# Mutating a minibinder against an acyl-CoA thioester hydrolase

The target, an acyl-CoA thioester hydrolase from Rhodospirillales: MTDKHMQMGHMKEGVHHFPVRVYYEDTDAQGIVYHANYLRYAERARTEFLRLIGVPHQDLVVQHDAGFSVRQLTIHYAAPARIDDALVVQTVLQSARGAVMALRQTIHHCAASLASCPPLVAIDLTLACLNQHGRPTRLPRVLLDALDHSHARP

The starting binder, a 90-residue miniprotein: GMTIELEKLSDNKFRLRMRLSSEQFRKLQDKLQDIVFFPVAKNPDVSISLSFQYVEDDKVIVEITVTADGDPKKAKEVALEIVEQILKLS

The two are predicted to dock like this:
């Protein structure tokens, strides 16, 4: 496993794990992560998940005319992350059907490796697959096949 | 102005619901750190959920749910503080 694969995170039992370190630039004057940055961490995790399973986001856009837009999102904030925290973003595919993917992403302290540790932040979202004209388009076969081969589909 | 529907879901859980223009939603997003997420940091037994869904006519349905797992009165108190701060944005 090279340094490049460490940047993409890893798959374990159908769950993608992506490490994140909280930097000063991520935090407000109180040392608490800005709410928007949790969404940015989650977006980076999704990008690296696709790269890891062999269908980088740019390939889907360029080669398959398949971009993604957030259609609906619910984010639950249970506890703040703070400067210098080591976090893991976990991503689970809930469904991938038609023109829509549903995902659950949770953010944890890295030291909280046990199942009994609740996440700091939990996100449920749906992504609409759109073509260059902004119209719904079916999820590409190459993506569905990659999700199956990685055991990400439930 | 901005209309906020406040609903008691249980003794320890309250929900705010709004139908916003995209412009109103961006304005809310700019202030979420101070209005919504700072109370979570100050109240360890309070959690907050934010939902948004884009709908017709350039509108966004926004829901904010406050849950207090400690003193249940905190849920109403925090929810009312959030309502007050959101109304100042209009």
């Amino acid at each position: 496993m090279t340094d490049k694969h460490m940047q993409m995170g890893h798959m374990k039992e159908g769950v993608h794990h992506f490490p994140v370190r909280v930097y000063y630039e991520d935090t407000d004057a109180q040392g608490i992560v800005y709410h928007a940055n949790y969404l940015r961490y989650a977006e980076r995790a999704r990008t690296e998940f696709l790269r890891l399973i062999g269908v980088p986001h740019q390939d889907l856009v360029v080669q398959h005319d398949a971009g993604f837009s957030v259609r609906q999102l619910t984010i639950h904030y249970a506890a703040p992350a703070r400067i210098d925290d080591a976090l893991v973003v976990q991503t689970v595919l809930q469904s991938a059907r038609g023109a829509v993917m549903a995902l659950r992403q949770t953010i944890h302290h890295c030291a909280a490796s046990l199942a009994s540790c609740p996440p700091l932040v939990a996100i449920d979202l749906t992504l609409a697959c759109l073509n260059q004209h902004g119209r719904p388009t079916r999820l590409p076969r190459v993506l569905l096949d990659a999700l199956d081969h990685s055991h990400a589909r439930p | 102005g901005m209309t906020i529907e406040l609903e008691k879901l249980s003794d320890n859980k309250f929900r705010l619901r709004m139908r916003l223009s995209s412009e109103q939603f961006r304005k809310l997003q700019d202030k979420l750190q101070d209005i919504v997420f700072f109370p979570v940091a100050k109240n360890p037994d309070v959690s907050i959920s934010l939902s948004f869904q884009y709908v017709e006519d350039d509108k966004v349905i926004v829901e904010i749910t406050v849950t207090a797992d400690g003193d249940p009165k905190k849920a109403k108190e925090v929810a009312l503080e959030i309502v007050e701060q959101i109304l100042k944005l209009s």

The site on the target has two parts: an exposed strand from Val70 to Tyr77, and a neighbouring patch where the loop carrying Ile32 and Val33 enters a helix at His35. The binder's third strand pairs with the target's strand through backbone hydrogen bonds, while its first helix lies over the patch.

Every structure and binding outcome here is computed, and none is measured. Each variant is compared with the reference, the best design up to that point.

## F38N/S49F/F52K

Q: Does the F38N/S49F/F52K variant lose affinity for the target?

A: Yes, a large loss is predicted, and the binder cannot be placed reliably. In the reference, binder Phe38 touches target Gln30, binder Ser49 hydrogen-bonds to target His76, and binder Phe52 rests on target Val70 and Leu73. Lysine seems a poor match for that greasy pair, but any of the mutations could be responsible.

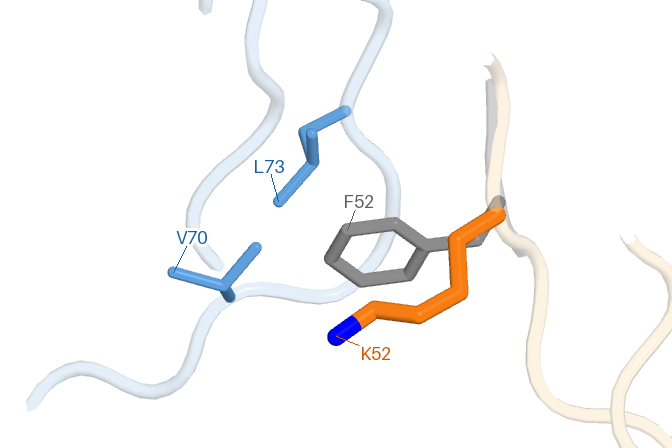
F52K beside target Val70 and Leu73, with the old side chain gray, the new one orange and target residues blue. Only one of the repeated predictions is pictured each time, with dashes for its possible hydrogen bonds; some don't hold up in repeat predictions, and the text doesn't count them.

## F37Y/F52Y/K88A

Q: Does F37Y/F52Y/K88A make this binder stickier to the target?

A: Yes, much stickier by prediction, and it becomes the reference. In the binder's first helix, Phe37 touches target His35 and Tyr77. Tyrosine keeps those contacts, adds target Ile32, Val33 and Tyr38, and hydrogen-bonds to both Tyr38 and the Val33 backbone. Nearby, binder Asp30 and Asp34 take over from Gln29 and Leu32 in engaging target His35.

Binder Tyr52 keeps the contacts of Phe52, and position 88 makes no lasting contact either way. The hydroxyl at 37 is therefore the likeliest source of the gain, although it is not tested alone.

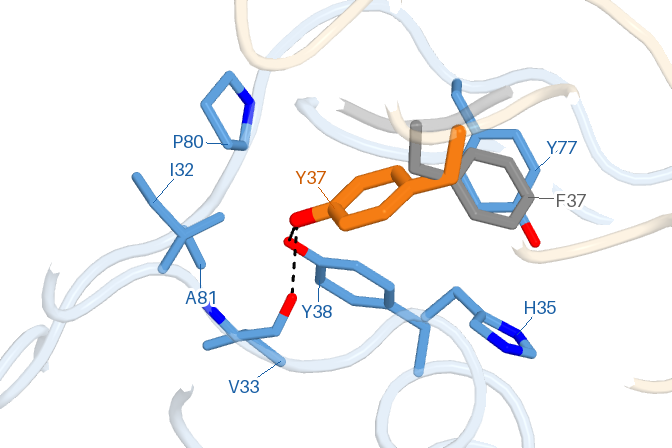
F37Y among target Ile32, Val33, His35, Tyr38 and Tyr77.

## Y37R/A41D/Q53H

Q: What does Y37R/A41D/Q53H do to binding?

A: It sharply weakens predicted binding. Binder Arg37 forms a salt bridge with target Asp28 and a hydrogen bond to the Ile32 backbone, but gives up the tyrosine's hold on Val33, His35, Tyr38 and Tyr77. Binder Asp41 brings a charge against nonpolar target Pro80, while binder His53 keeps the contact with target Gln72. A new salt bridge apparently cannot cover these costs.

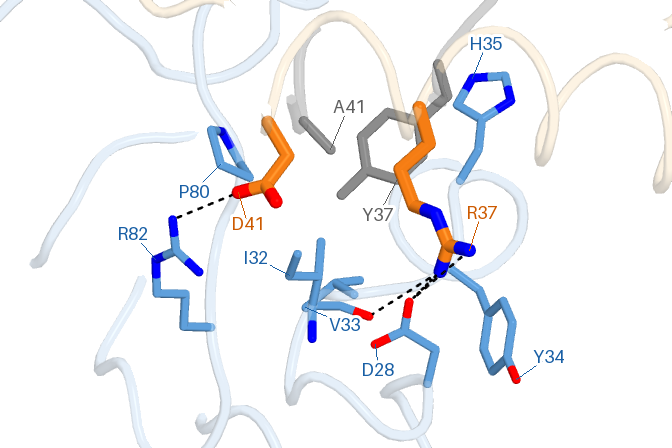
Y37R and A41D with target Asp28, Ile32, His35 and Pro80.

## A41M/L50M/Y52F

Q: Is A41M/L50M/Y52F a good idea or a bad idea for binding?

A: A bad idea; predicted binding drops steeply. Binder Met41 presses on target Pro80, which alanine only grazes. Binder Met50 keeps the backbone pairing with target Ile75, and binder Phe52 still covers target Val70 and Leu73. However, binder Asp30 and Asp34 lose target His35 as Leu32 regains it. The added bulk may shift the helix, though the contacts single out no culprit.

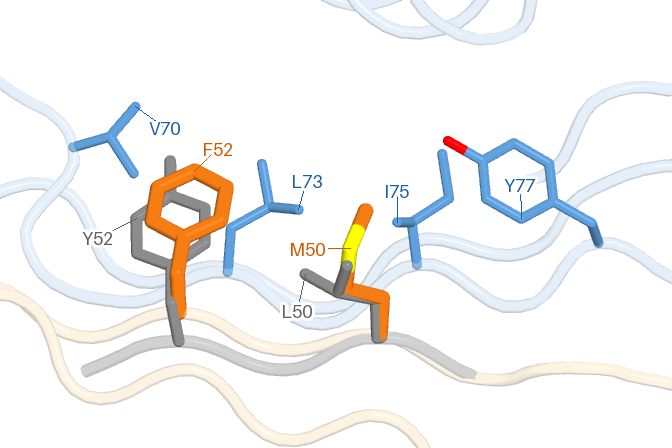
Y52F and L50M facing target Val70, Leu73, Ile75 and Tyr77.

## Q33A/V36F/Y37W

Q: Does the Q33A/V36F/Y37W variant lose affinity?

A: Yes, much of the modelled affinity is lost. Binder Trp37 lies against target Asp28 and Ile32, abandoning the tyrosine's hydrogen bonds to Val33 and Tyr38. Binder Ala33 touches target Tyr34 where glutamine touches His35, and binder Phe36 adds target His35 to valine's contact with Tyr77. Tryptophan is probably too large for the tyrosine's niche, so being aromatic seems insufficient here.

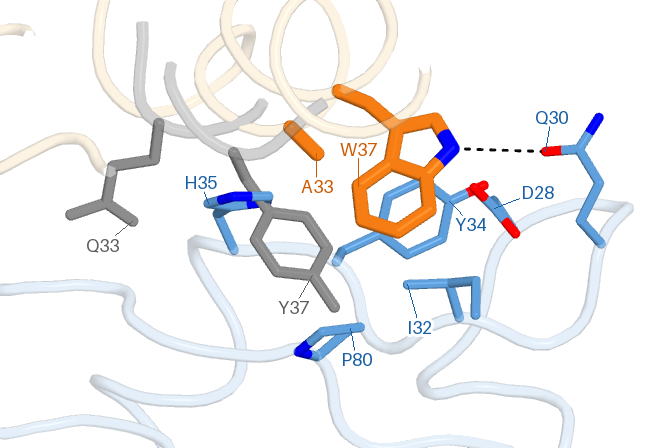
Y37W and Q33A near target Asp28, Ile32, Tyr34 and His35, with the old binder laid onto the new pose.

## Y37N/I48M/S51D

Q: Does Y37N/I48M/S51D make the binder stickier?

A: No, it is expected to be far less sticky. Binder Asn37 touches only target His35 and Tyr77; it is polar, but presumably too short to reach the tyrosine's hydrogen-bond partners. On the strand, binder Met48 adds a backbone hydrogen bond to target His76, and binder Asp51 bonds to target Gln72 as well as Thr74. These additions do not rescue the variant.

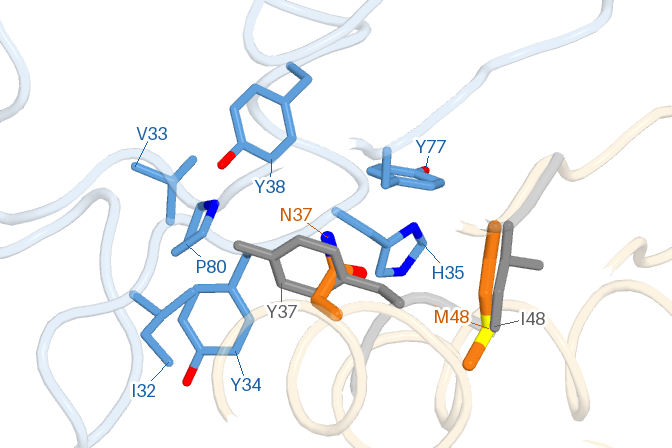
Y37N and I48M with target Val33, His35, Tyr38 and Tyr77.

## Q33L/D34E/Q53R

Q: What does Q33L/D34E/Q53R do to binding?

A: It strengthens predicted binding, and this variant becomes the reference. Where binder Gln33 rests on target His35, leucine lightly brushes His35, Leu39, Ile75 and Tyr77. Binder Glu34 still touches target His35, and binder Arg53 still touches target Gln72. Leucine may suit its largely nonpolar surroundings better, but such small contact changes do not clearly explain the gain.

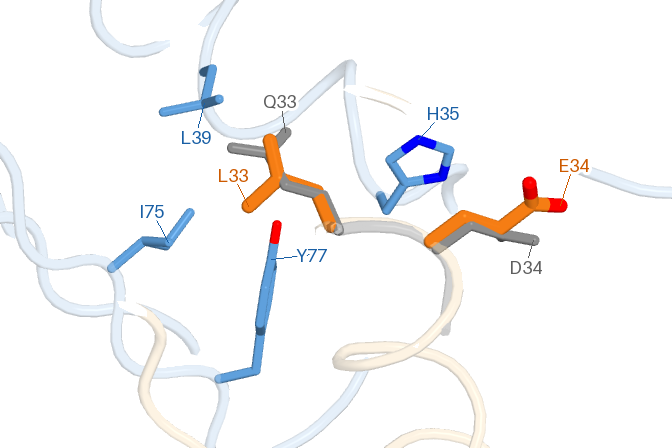
Q33L and D34E near target His35, Leu39, Ile75 and Tyr77.

## E34K/Y52F/R53K

Q: E34K/Y52F/R53K: good or bad for binding?

A: Neither, really. Predicted binding holds steady, and the reference stays. Binder residues 34, 52 and 53 keep their target partners: His35, the Val70 and Leu73 pair, and Gln72, respectively. This suggests that position 34 needs no particular charge and that the hydroxyl at 52 is dispensable.

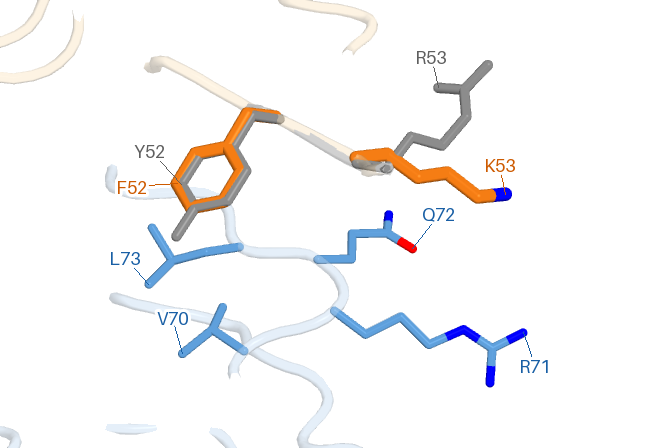
Y52F and R53K along target Val70, Arg71, Gln72 and Leu73.

## K27R/K42Q/I82V

Q: Does the K27R/K42Q/I82V variant lose affinity?

A: No, computed affinity is preserved, and the reference is unchanged. Binder positions 27 and 42 lie in the first helix and 82 in the second, and none contacts the target consistently before or after. Mild substitutions away from the interface would be expected to matter little.

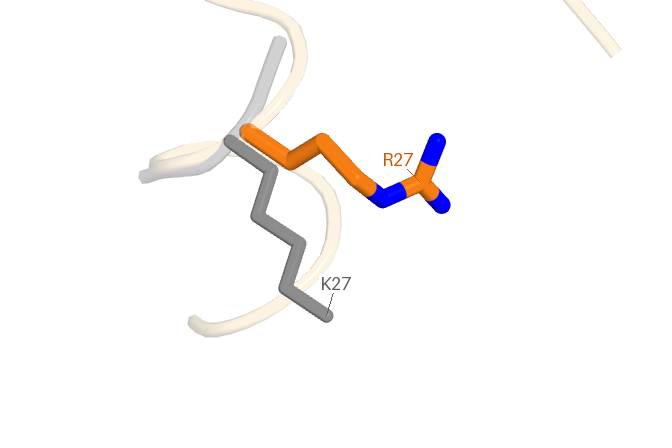
K27R, with no target residue close enough to be drawn.

## L33Y/E34L/R53A

Q: Does L33Y/E34L/R53A make the binder stickier?

A: No, the prediction is much less sticky. Binder Tyr33 leans on target Leu39 but loses leucine's other light contacts, and binder Leu34 lets go of target His35. Binder Ala53 still touches target Gln72. A ring at 33 may crowd the helix, though the changes at 34 and 53 could also contribute.

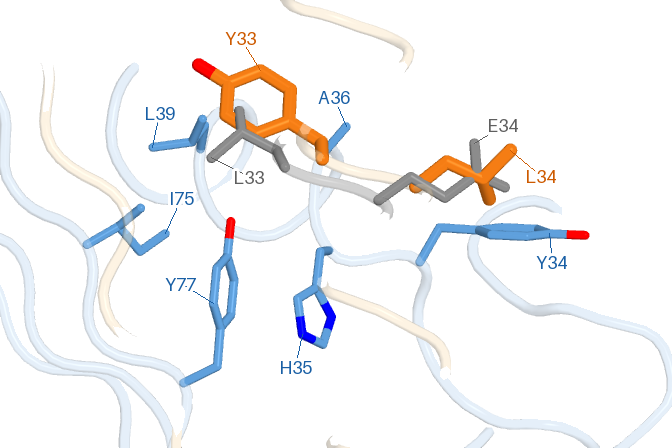
L33Y and E34L near target His35, Leu39, Ile75 and Tyr77.

## E34K/S51A/Y52F

Q: What does E34K/S51A/Y52F do to binding?

A: Nothing notable; modelled binding holds steady, so the reference stands. Binder Lys34 and Phe52 again preserve their contacts. Binder Ala51 touches target Thr74 without serine's hydrogen bond, which therefore seems to contribute little. An exposed hydrogen bond is often worth little because water can replace it.

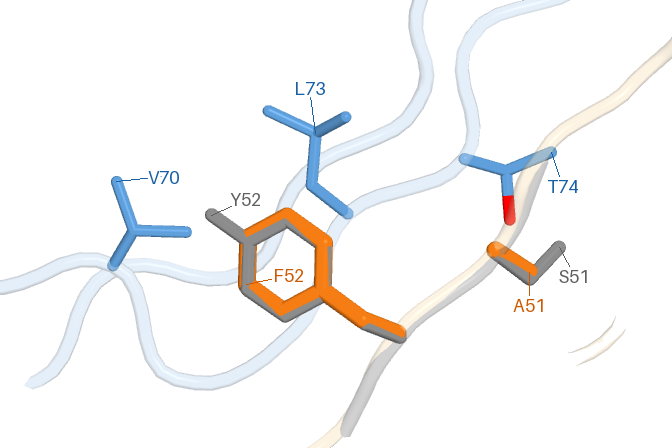
Y52F and S51A opposite target Val70, Leu73 and Thr74.

## L33F/A41F/Y52R

Q: Is L33F/A41F/Y52R a good idea for binding?

A: No, predicted binding falls heavily, and no trustworthy arrangement of the complex emerges. Phenylalanines replace binder Leu33 and Ala41, which only skim the target, and arginine replaces the ring covering target Val70 and Leu73. Crowding under the helix and a charge on a hydrophobic patch are both plausible causes, but there are no new contacts to examine.

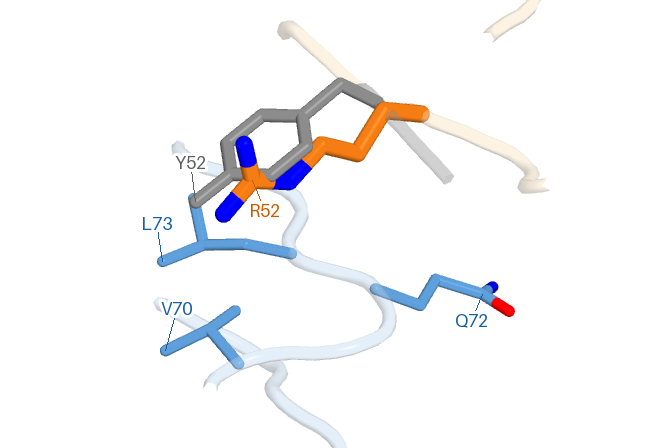
Y52R near target Val70, Gln72 and Leu73, with the variant laid onto the earlier design's pose.

## A41V/V46S/I48H

Q: Does the A41V/V46S/I48H variant lose affinity?

A: No, predicted affinity is about the same, and the mutations are not carried forward. Binder Val41 sits more firmly on target Ile32 and Pro80 than alanine does, and binder Ser46, like valine, just grazes target Ala78. Binder His48 retains the backbone pairing with target Tyr77, which needs no specific side chain. The hydrogen bond from binder Ser49 to target His76 disappears without evident cost.

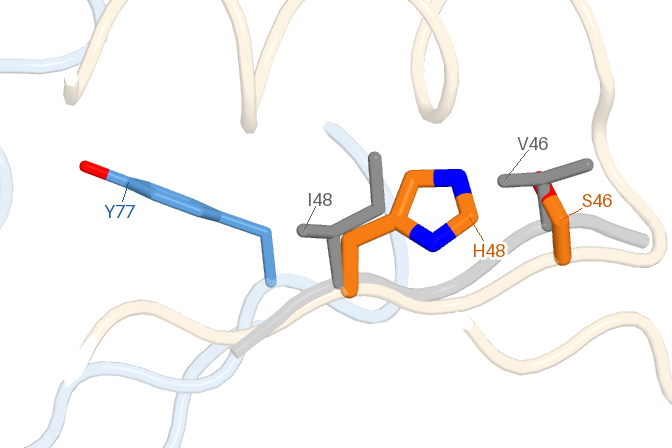
I48H and V46S with target Tyr77.

## L33Y/E34Q/R53M

Q: Does L33Y/E34Q/R53M make the binder stickier?

A: No, it is modelled as far less sticky. Binder Tyr33 now points to target Asp28 and hydrogen-bonds there, away from leucine's nonpolar neighbours. Binder Gln34 loses target His35, and binder Asp30 loses its hydrogen bonds to it, while binder Met53 stays on target Gln72. Every variant with a ring at 33 fares badly, which suggests a size limit, though each carries other mutations.

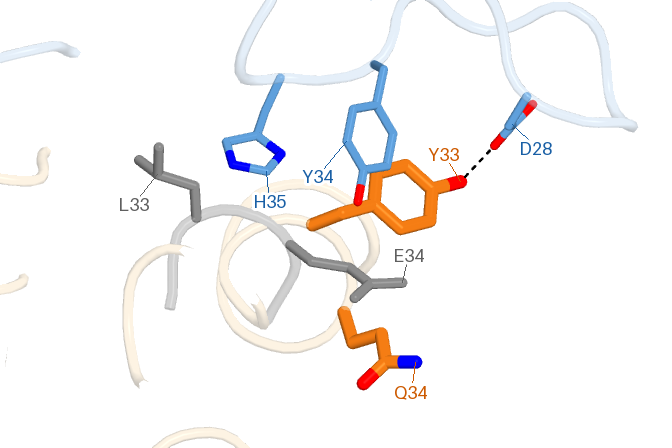
L33Y and E34Q near target Asp28, Tyr34 and His35, with the old binder laid onto the new pose.

## Y37F/I48M/L50F

Q: What does Y37F/I48M/L50F do to binding?

A: It greatly weakens predicted binding. Without the hydroxyl, binder Phe37 loses the hydrogen bonds to target Val33 and Tyr38 and touches only His35 and Tyr77. Binder Met48 and Phe50 keep the strand paired, adding a backbone hydrogen bond to target His76 and a contact with target Ile75, respectively. They may share the blame, but the result again points to the tyrosine.

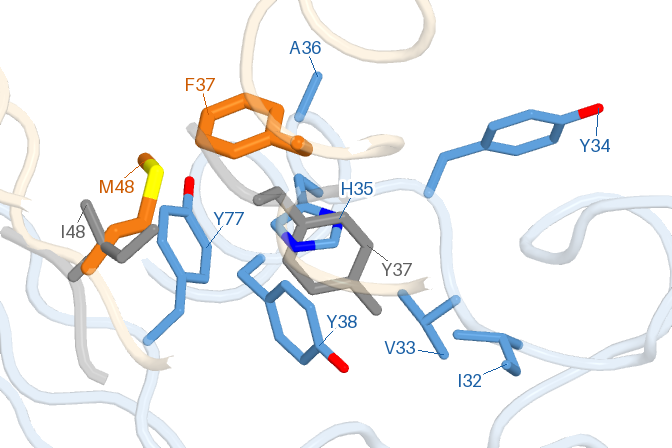
Y37F and I48M with target Ile32, Val33, His35, Tyr38 and Tyr77.

## The resulting design

The best design carries Q33L/D34E/F37Y/F52Y/Q53R/K88A. It is predicted to bind far better than the start, with a confidently modelled interface.

Its sequence: GMTIELEKLSDNKFRLRMRLSSEQFRKLQDKLLEIVYFPVAKNPDVSISLSYRYVEDDKVIVEITVTADGDPKKAKEVALEIVEQILALS

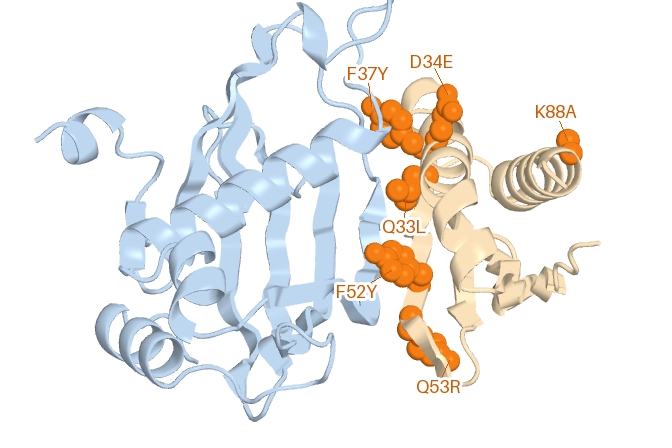
The whole final complex, with the target pale blue, the binder pale orange and side chains that differ from the start as orange spheres.

## What this target wants

The predictions favor a binder strand whose residues 48, 50, 52 and 54 pair by backbone with target Tyr77, Ile75, Leu73 and Arg71. Binder position 52 is best served by phenylalanine or tyrosine over target Val70 and Leu73, and position 53 by arginine or lysine beside target Gln72. The side-chain hydrogen bonds from binder 49 and 51 look optional.

On the binder's helix, the clearest preference is tyrosine at 37, with its ring among target Ile32, His35 and Tyr77 and its hydroxyl reaching Tyr38 and the Val33 backbone. Around it, the predictions favor Asp30 and either glutamate or lysine at 34 against target His35, leucine at 33, and a small nonpolar residue at 41.

The changes to avoid, each seen only alongside other mutations, are replacing binder Tyr37, placing a ring at 33, adding much bulk or a charge at 41, substituting Leu50, and putting a positive charge at 52.